# A helical minibinder on the sheet of a nuclear transport factor 2 family protein

A tyrosine stood out from the strands of the target, a nuclear transport factor 2 family protein from Actinomycetes. The second and third helices of a 63-residue minibinder converged on its ring, amid a mixture of nonpolar and charged side chains. Nothing here was measured: structures and binding outcomes alike were computational predictions.

Target sequence: MTDHEEICRSWARAWEIASPADFAAQYAEDGIYVDHAFRRAKSARDAIEEHSVIWHKAISNFRIDPREIQPLEDGAFMTFIGRGTFTRDLPIMKATSADIVFHGAVRITIDAAGKIKKTEEYYSTTFAQTGGQESYDLIKAGQA

Starting binder: MSRATRRLERLLRRYPDAPPHIVDALKVLLRFARFMDAGGGDTSSVEELAAFFARNYLDQNLP

The two are predicted to dock like this:
Amino acid sequence: MTDHEEICRSWARAWEIASPADFAAQYAEDGIYVDHAFRRAKSARDAIEEHSVIWHKAISNFRIDPREIQPLEDGAFMTFIGRGTFTRDLPIMKATSADIVFHGAVRITIDAAGKIKKTEEYYSTTFAQTGGQESYDLIKAGQA
Amino acid sequence: MSRATRRLERLLRRYPDAPPHIVDALKVLLRFARFMDAGGGDTSSVEELAAFFARNYLDQNLP
């Protein structure tokens, strides 16, 4: 349980500080990266590394701030805030040149060796359509 | 309110005796679902997550 929380925090830090290769190395060789917002999956370290390269070219200064982490028997569930600036097109989406902020969740499944077997991300693609984090926060304005 | 949020509220009521870490996970997920509702984005994947969570951690291993 405790190891699983640290794996989540390391996964988040790796988006900011690790090379794409080191990010992918957190996964088992046959690990799976799933994006449920865009309905896309990447299988094996090479594909996960390539995804990291693409993401960082598009989203400048990308970082993930963990919010809540709940260890589970086979991994953990974490909510987070993603931040960056959308400066170059993603393959399926035009850049806005705006700062982005989005809230997301990830389910991380961990194998017996402590490698990530699978990550599954959940978030809204609204950041890609509306841009700016303040607009996104104002959409939440019904919060009291 | 999204279907995801309604499902998560119902799960919390239905499984009051679930293990504490599972209850805590449901509460985390509920807070996330409520945030997504306020943001106005597509919540269909959050509904899928809620259903998957219930099957994997509440129903699947309860005989």

That tyrosine was target Y122. Each candidate was made from the working design, the best binder so far, and compared with it.

## 1. R31→Q

After R31→Q, predicted affinity for the target was far lower. In helix 2 of the binder, R31 had formed a salt bridge with target E68; with glutamine there, the binder could not be placed reliably. Glutamine is shorter and uncharged, so the result suggested that the ion pair helped to locate the helix. R31 was retained.

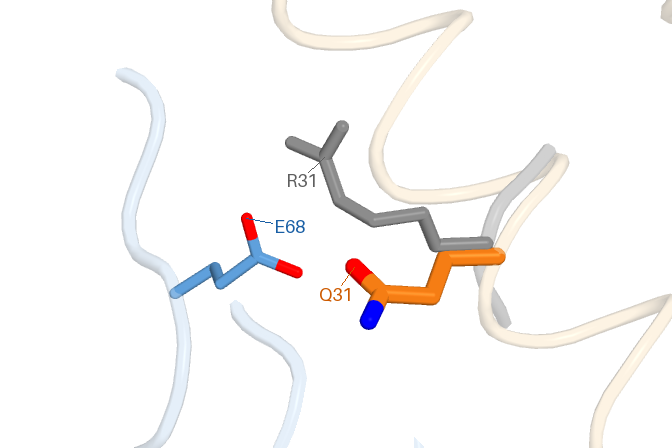
R31→Q beside target E68, with the candidate overlaid on the earlier pose, the old side chain gray, the new one orange and the target's residues blue. In every panel, a dashed line is a polar contact in that particular model; the discussion ignores those that don't recur across predictions.

## 2. E48→I

The mutation E48→I was predicted to improve affinity. In helix 3, E48 had paired with target R39, whereas isoleucine only grazed target H36 and Y122. Nearby, binder D42 gained a backbone hydrogen bond to target S124, and binder S45 bonded to the backbone of target Y123, although binder Y57 stopped packing against target D74. Giving up the salt bridge may have let this end of the helix settle more favorably. I48 entered the working design.

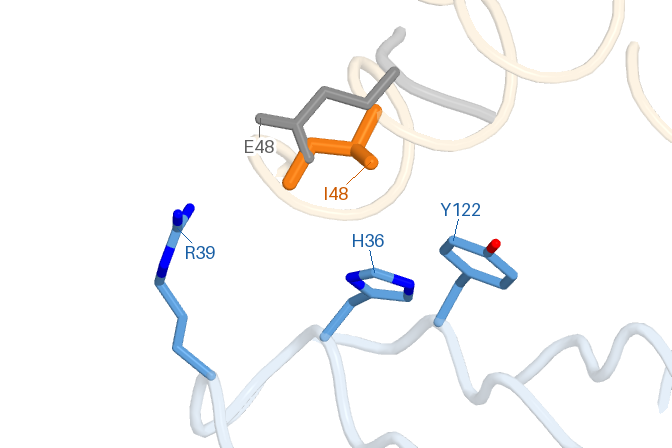
E48→I with target H36, R39 and Y122.

## 3. V28→T, L29→V, F32→H and F53→W

Together, V28→T, L29→V, F32→H and F53→W appeared to impair modelled binding severely. Binder V28 had rested against target E68, L29 and F53 against target F77, and F32 across target T79, H103, G104 and A105. No dependable arrangement emerged for the candidate. Adding polarity at 28 and 32 while reshaping the other side chains probably spoiled a nonpolar face, but no single mutation could be blamed. None was kept.

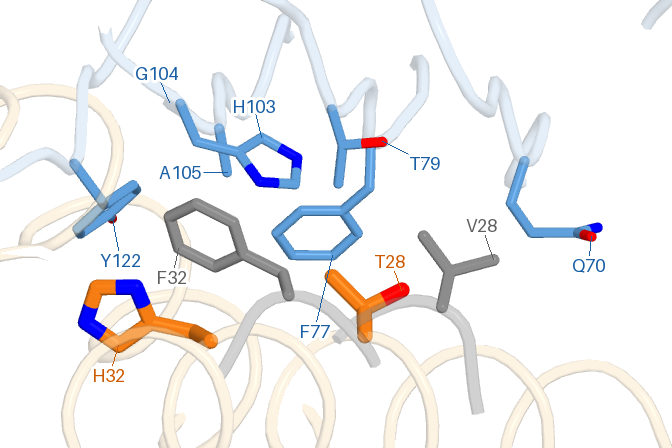
F32→H and V28→T, superimposed on the earlier pose, with target Q70, F77, T79, H103, G104, A105 and Y122.

## 4. A18→S

Of the working design and the A18→S candidate, the better predicted binder was the working design, by a wide margin. A18 lay in a binder loop without lasting contact with the target, yet serine left the binding geometry uncertain. The contacts did not explain this result, and alanine stayed.

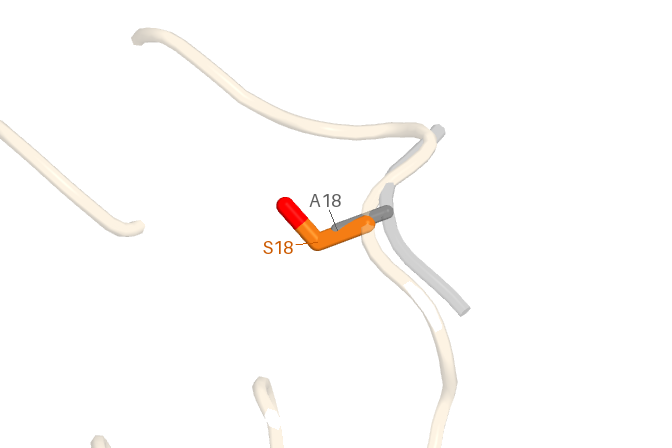
A18→S overlaid on the earlier pose, with no target residue near enough to draw.

## 5. G39→A, I48→V, L49→I and F52→Y

After G39→A, I48→V, L49→I and F52→Y, computed affinity was much lower. Binder G39 had brushed target Y136, and I48 had lightly met target H36 and Y122. Further along helix 3, L49 had lain against target F77 and Y122, and F52 against target R107. Although each substitution was conservative, the set yielded no convincing complex and was discarded. Small changes of shape may have added up, or one may have dominated.

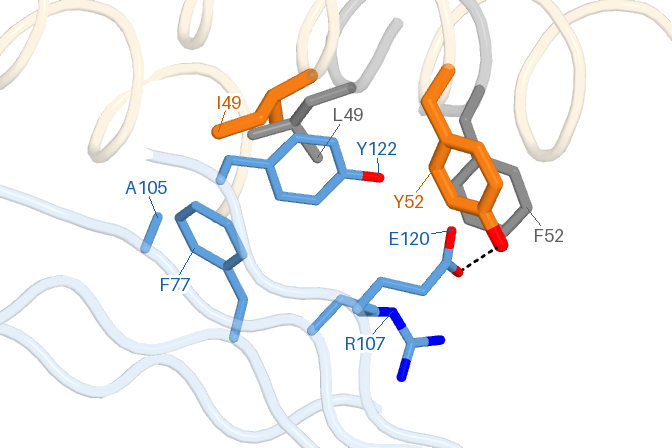
L49→I and F52→Y with target F77, A105, R107, E120 and Y122.

## 6. F52→H

The mutation F52→H improved predicted affinity. In helix 3, phenylalanine had leaned on target R107; histidine instead made a hydrogen bond to target Y122, while binder Y57 gained one to R107. A smaller ring able to donate or accept hydrogen bonds plausibly suited these polar neighbors better. H52 was carried forward with I48.

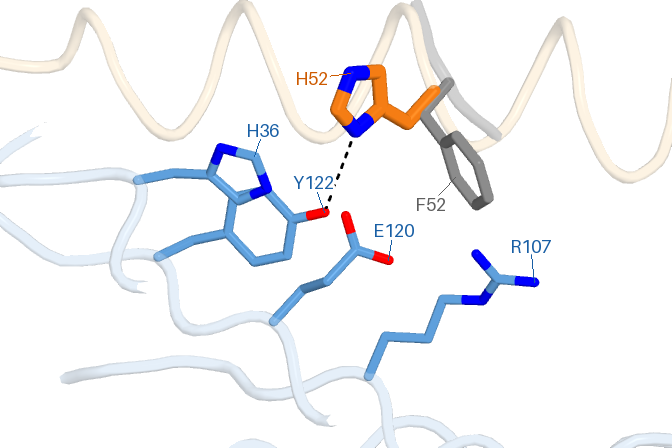
F52→H among target H36, R107, E120 and Y122.

## 7. F53→I

F53→I appeared to impair predicted binding greatly. The phenylalanine in helix 3 had packed against target F77, which isoleucine scarcely reached. Binder D42 also lost its backbone bond to target S124, and binder S45 and I48 came away from target H36. Hydrophobicity alone seemed insufficient: the position probably needed the reach and shape of a phenyl ring. F53 remained.

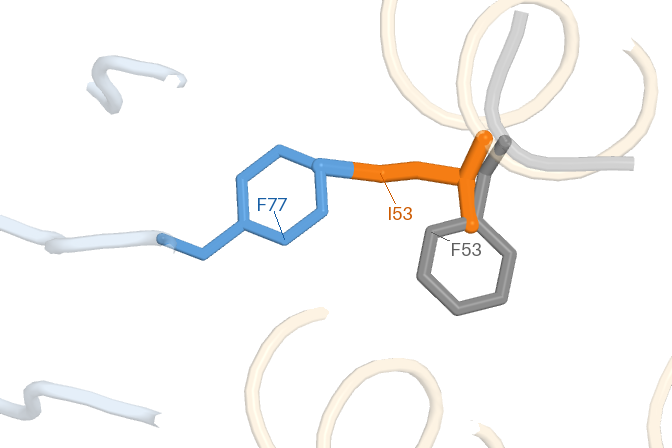
F53→I facing target F77.

## 8. F35→Y, A38→T, G39→N and L49→W

Between the working design and the candidate bearing F35→Y, A38→T, G39→N and L49→W, the predictions strongly preferred the working design. In helix 2, Y35 preserved the contact with target H103, T38 made no persistent contact, and position 39 exchanged a glancing touch on target S135 for one on Y136. In helix 3, W49 met target Y122 but lacked leucine's contact with F77.

The binder shifted, bringing its V28 onto target F77 but separating its M36 and D42 from target S124 and its S45 from target H36. Tryptophan's bulk was a possible cause, though it was not tested alone. The set was dropped.

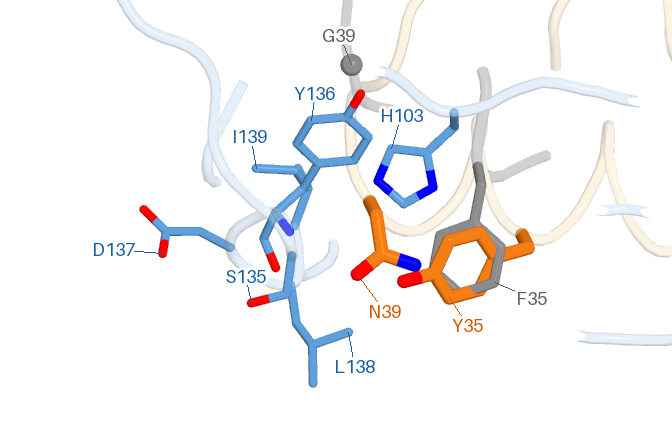
F35→Y and G39→N near target H103 and the stretch from S135 to I139.

## 9. R31→T, F32→H, I48→V and Y57→R

After R31→T, F32→H, I48→V and Y57→R, expected affinity fell sharply, and no trustworthy placement was found. The mutations removed the charge facing target E68, made the ring over target G104 and A105 polar, and shortened the side chain against target H36 and Y122. Binder Y57 had contacted target L72 and F77 and hydrogen-bonded to D74 and R107; arginine there might have been repelled by R107. These effects could not be separated, and the working design stood.

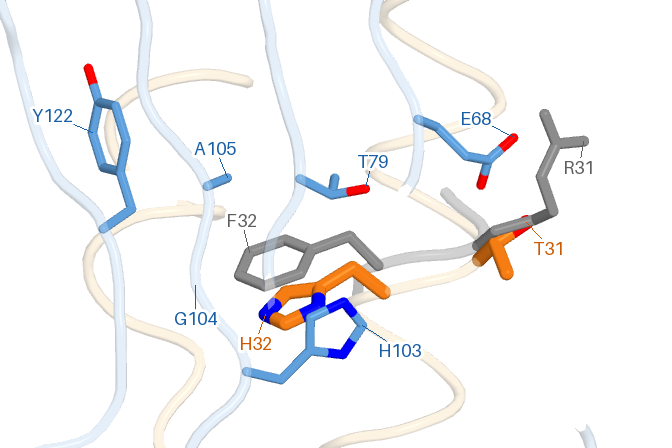
F32→H and R31→T, superimposed on the earlier pose, with target E68, T79, H103, G104, A105 and Y122.

## 10. A25→E, F35→H, M36→I and D42→E

The combination of A25→E, F35→H, M36→I and D42→E weakened predicted affinity markedly. Along helix 2, A25 had sat against target Q70, F35 against target H103, and M36 against target H103, Y123 and S124. In the following loop, D42 had made backbone hydrogen bonds to target S124 and T126. The candidate had no well-defined bound position and was rejected. Crowding at 25 or loss of methionine's flexible reach could have contributed.

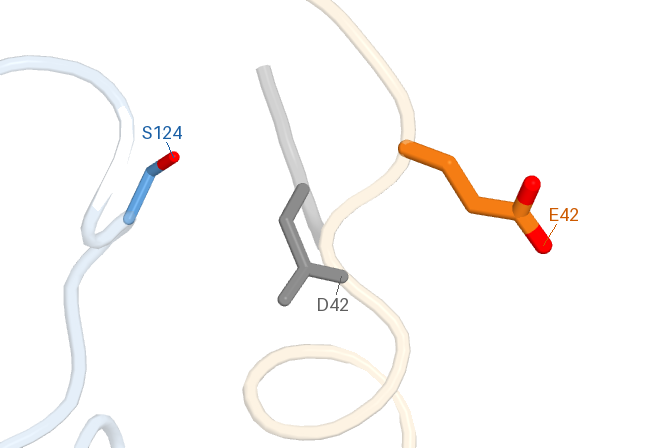
D42→E beside target S124, overlaid on the earlier pose.

## 11. S45→D

S45→D appeared to impair computed binding substantially. In helix 3, serine had nestled against target H36 and Y122 and hydrogen-bonded to the backbone of Y123. Aspartate kept the packing and gained a salt bridge with target R39, but lost the backbone bond. Binder M36 left target H103 and Y123, and binder D42 released target S124, although binder V28 reached target F77.

A charged carboxylate cannot donate a hydrogen bond as a hydroxyl can, and the new ion pair apparently did not repay the disruption. Serine was kept.

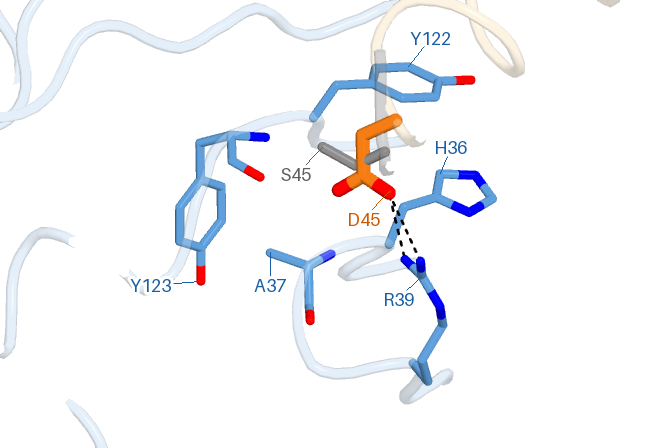
S45→D with target H36, A37, R39, Y122 and Y123.

## 12. V28→I, F35→Y, G39→D and V46→L

Of the working design and the candidate with V28→I, F35→Y, G39→D and V46→L, the better predicted binder was the candidate. Where V28 had met only target E68, the larger isoleucine also reached Q70 and F77. At the end of helix 2, D39 replaced glycine's faint touch on target S135 with hydrogen bonds to H103 and S135. Y35 stayed on target H103, and position 46 in helix 3 still made no regular contact.

Binder F32 gained target Y122, while binder M36 lost target H103, L49 lost target F77, and H52 lost its bond to target Y122. Fuller packing at 28 and the bonds from 39 were plausible sources of the gain, but neither was isolated. All four mutations were adopted.

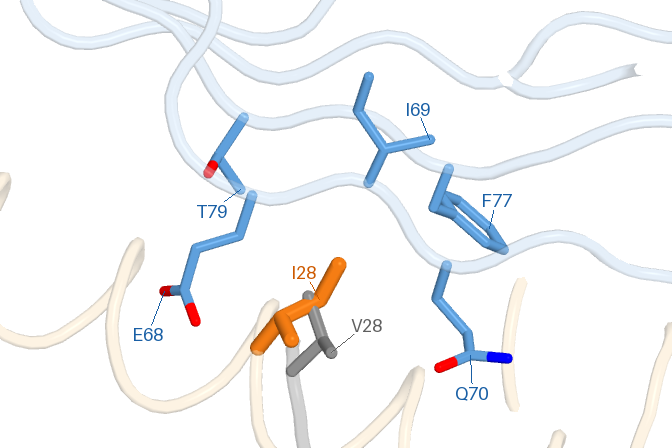
V28→I with target E68, I69, Q70, F77 and T79.

## 13. Y35→A

After Y35→A, predicted affinity was about the same. Alanine still touched target H103 from helix 2, as tyrosine had, which suggested that the ring added little in this setting. With no clear advantage to the mutation, Y35 stayed.

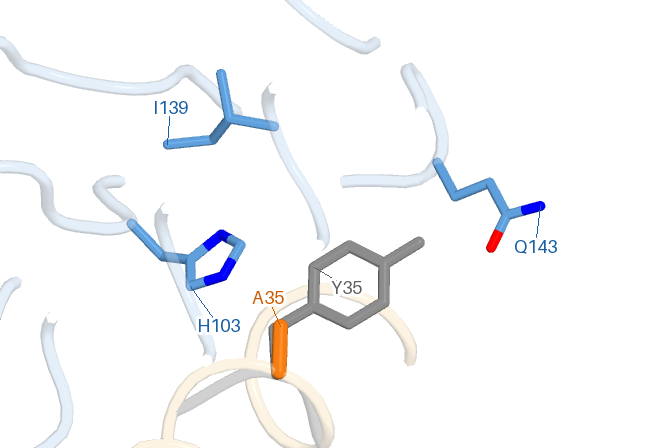
Y35→A near target H103, I139 and Q143.

## 14. A38→L

The mutation A38→L left computed affinity essentially as it was. Late in helix 2, alanine had made a backbone hydrogen bond to target S135; leucine found no stable partner, and the binder moved. Binder H21 traded target L72 for packing and a hydrogen bond with E73, binder D39 switched from target H103 to S124, and binder I28 lost target Q70. Gains and losses seemed to balance, and A38 was retained.

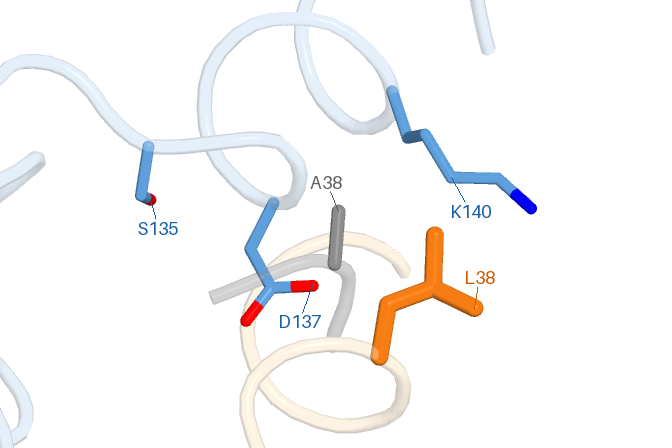
A38→L near target S135, D137 and K140.

## 15. I28→F

I28→F appeared to impair modelled binding heavily. The ring kept isoleucine's contacts with target E68, Q70 and F77 and added I69 and T79. Binder Y35, H52 and Y57 even gained hydrogen bonds to target H103, E120 and D74, respectively. However, binder H21 left target L72, and binder D24 and A25 left target Q70. The larger side chain probably wedged the start of helix 2 away from the sheet. I28 remained.

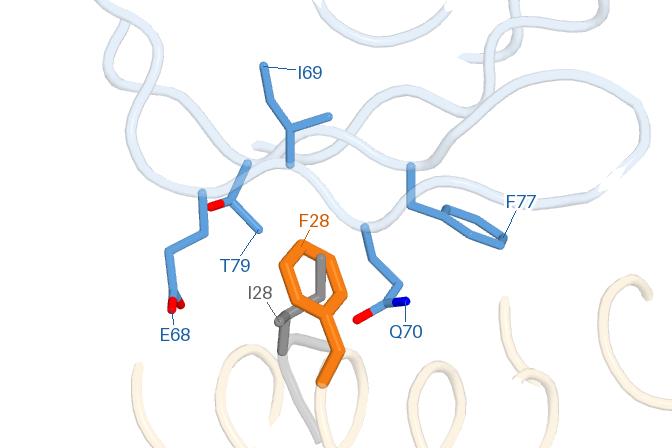
I28→F against target E68, I69, Q70, F77 and T79.

## 16. R31→Q, D42→P, S45→A and F53→Y

Between the working design and the candidate with R31→Q, D42→P, S45→A and F53→Y, the working design was predicted to bind far better. Q31 lay against target L138 instead of pairing with E68. P42 and A45 lost the hydrogen bonds to target S124 and Y123, leaving only slight contacts, while Y53 touched target Q70 as well as F77.

In the displaced binder, L46 reached target Y122, but I28, F32 and D39 parted from target Q70, T79 and H103, respectively. R31→Q had been damaging alone and likely contributed; the others' shares were unresolved. The set was not kept.

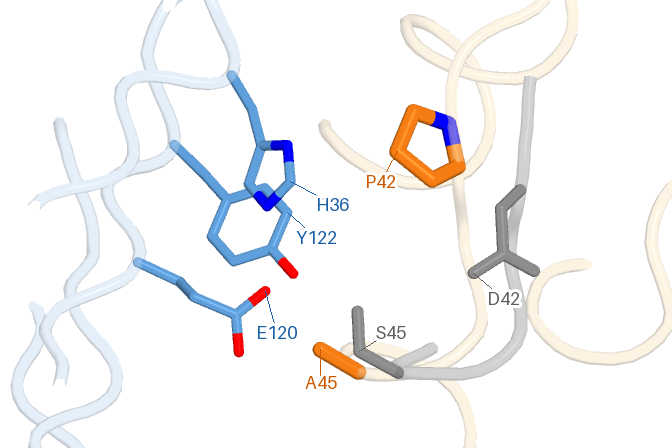
S45→A and D42→P with target H36, E120 and Y122, the old binder overlaid on the new pose.

## What the target favored

Candidate 12 was the best overall and was predicted to bind far better than the starting design. It carried V28→I, F35→Y, G39→D, V46→L, E48→I and F52→H.

Final binder: MSRATRRLERLLRRYPDAPPHIVDALKILLRFARYMDADGGDTSSLEILAAHFARNYLDQNLP

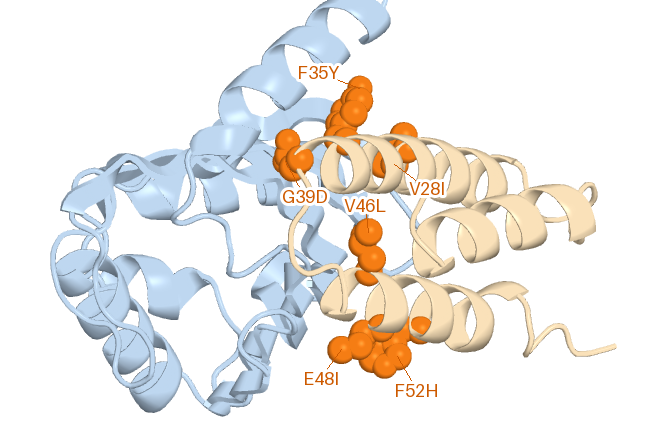
The whole final complex, with the target pale blue, the binder pale orange and the side chains that differ from the start as orange spheres.

The predictions favored a closely fitted nonpolar face: a medium aliphatic side chain at binder 28, leucine at 29 and phenylalanine at 53 around target F77, with binder F32, I48 and L49 around target Y122. The evidence for 29, 32 and 49 came only from contacts and combined mutations.

Around that face, they favored arginine at binder 31 opposite target E68, a small hydroxyl at 45 for the backbone of target Y123, and a backbone bond from 42 to target S124. Histidine was preferred to phenylalanine at 52, although its hydrogen bond did not persist. Binder D39 and Y57 supplied further polar contacts, while 35 tolerated alanine and 38 tolerated leucine.

The predictions argued against neutralizing binder R31, putting a bulky ring at 28, replacing the ring at 53 with isoleucine or, for unexplained reasons, placing serine at 18. They also disfavored acids at binder 45 and 48: each formed a salt bridge with target R39, yet each fared worse than an uncharged alternative.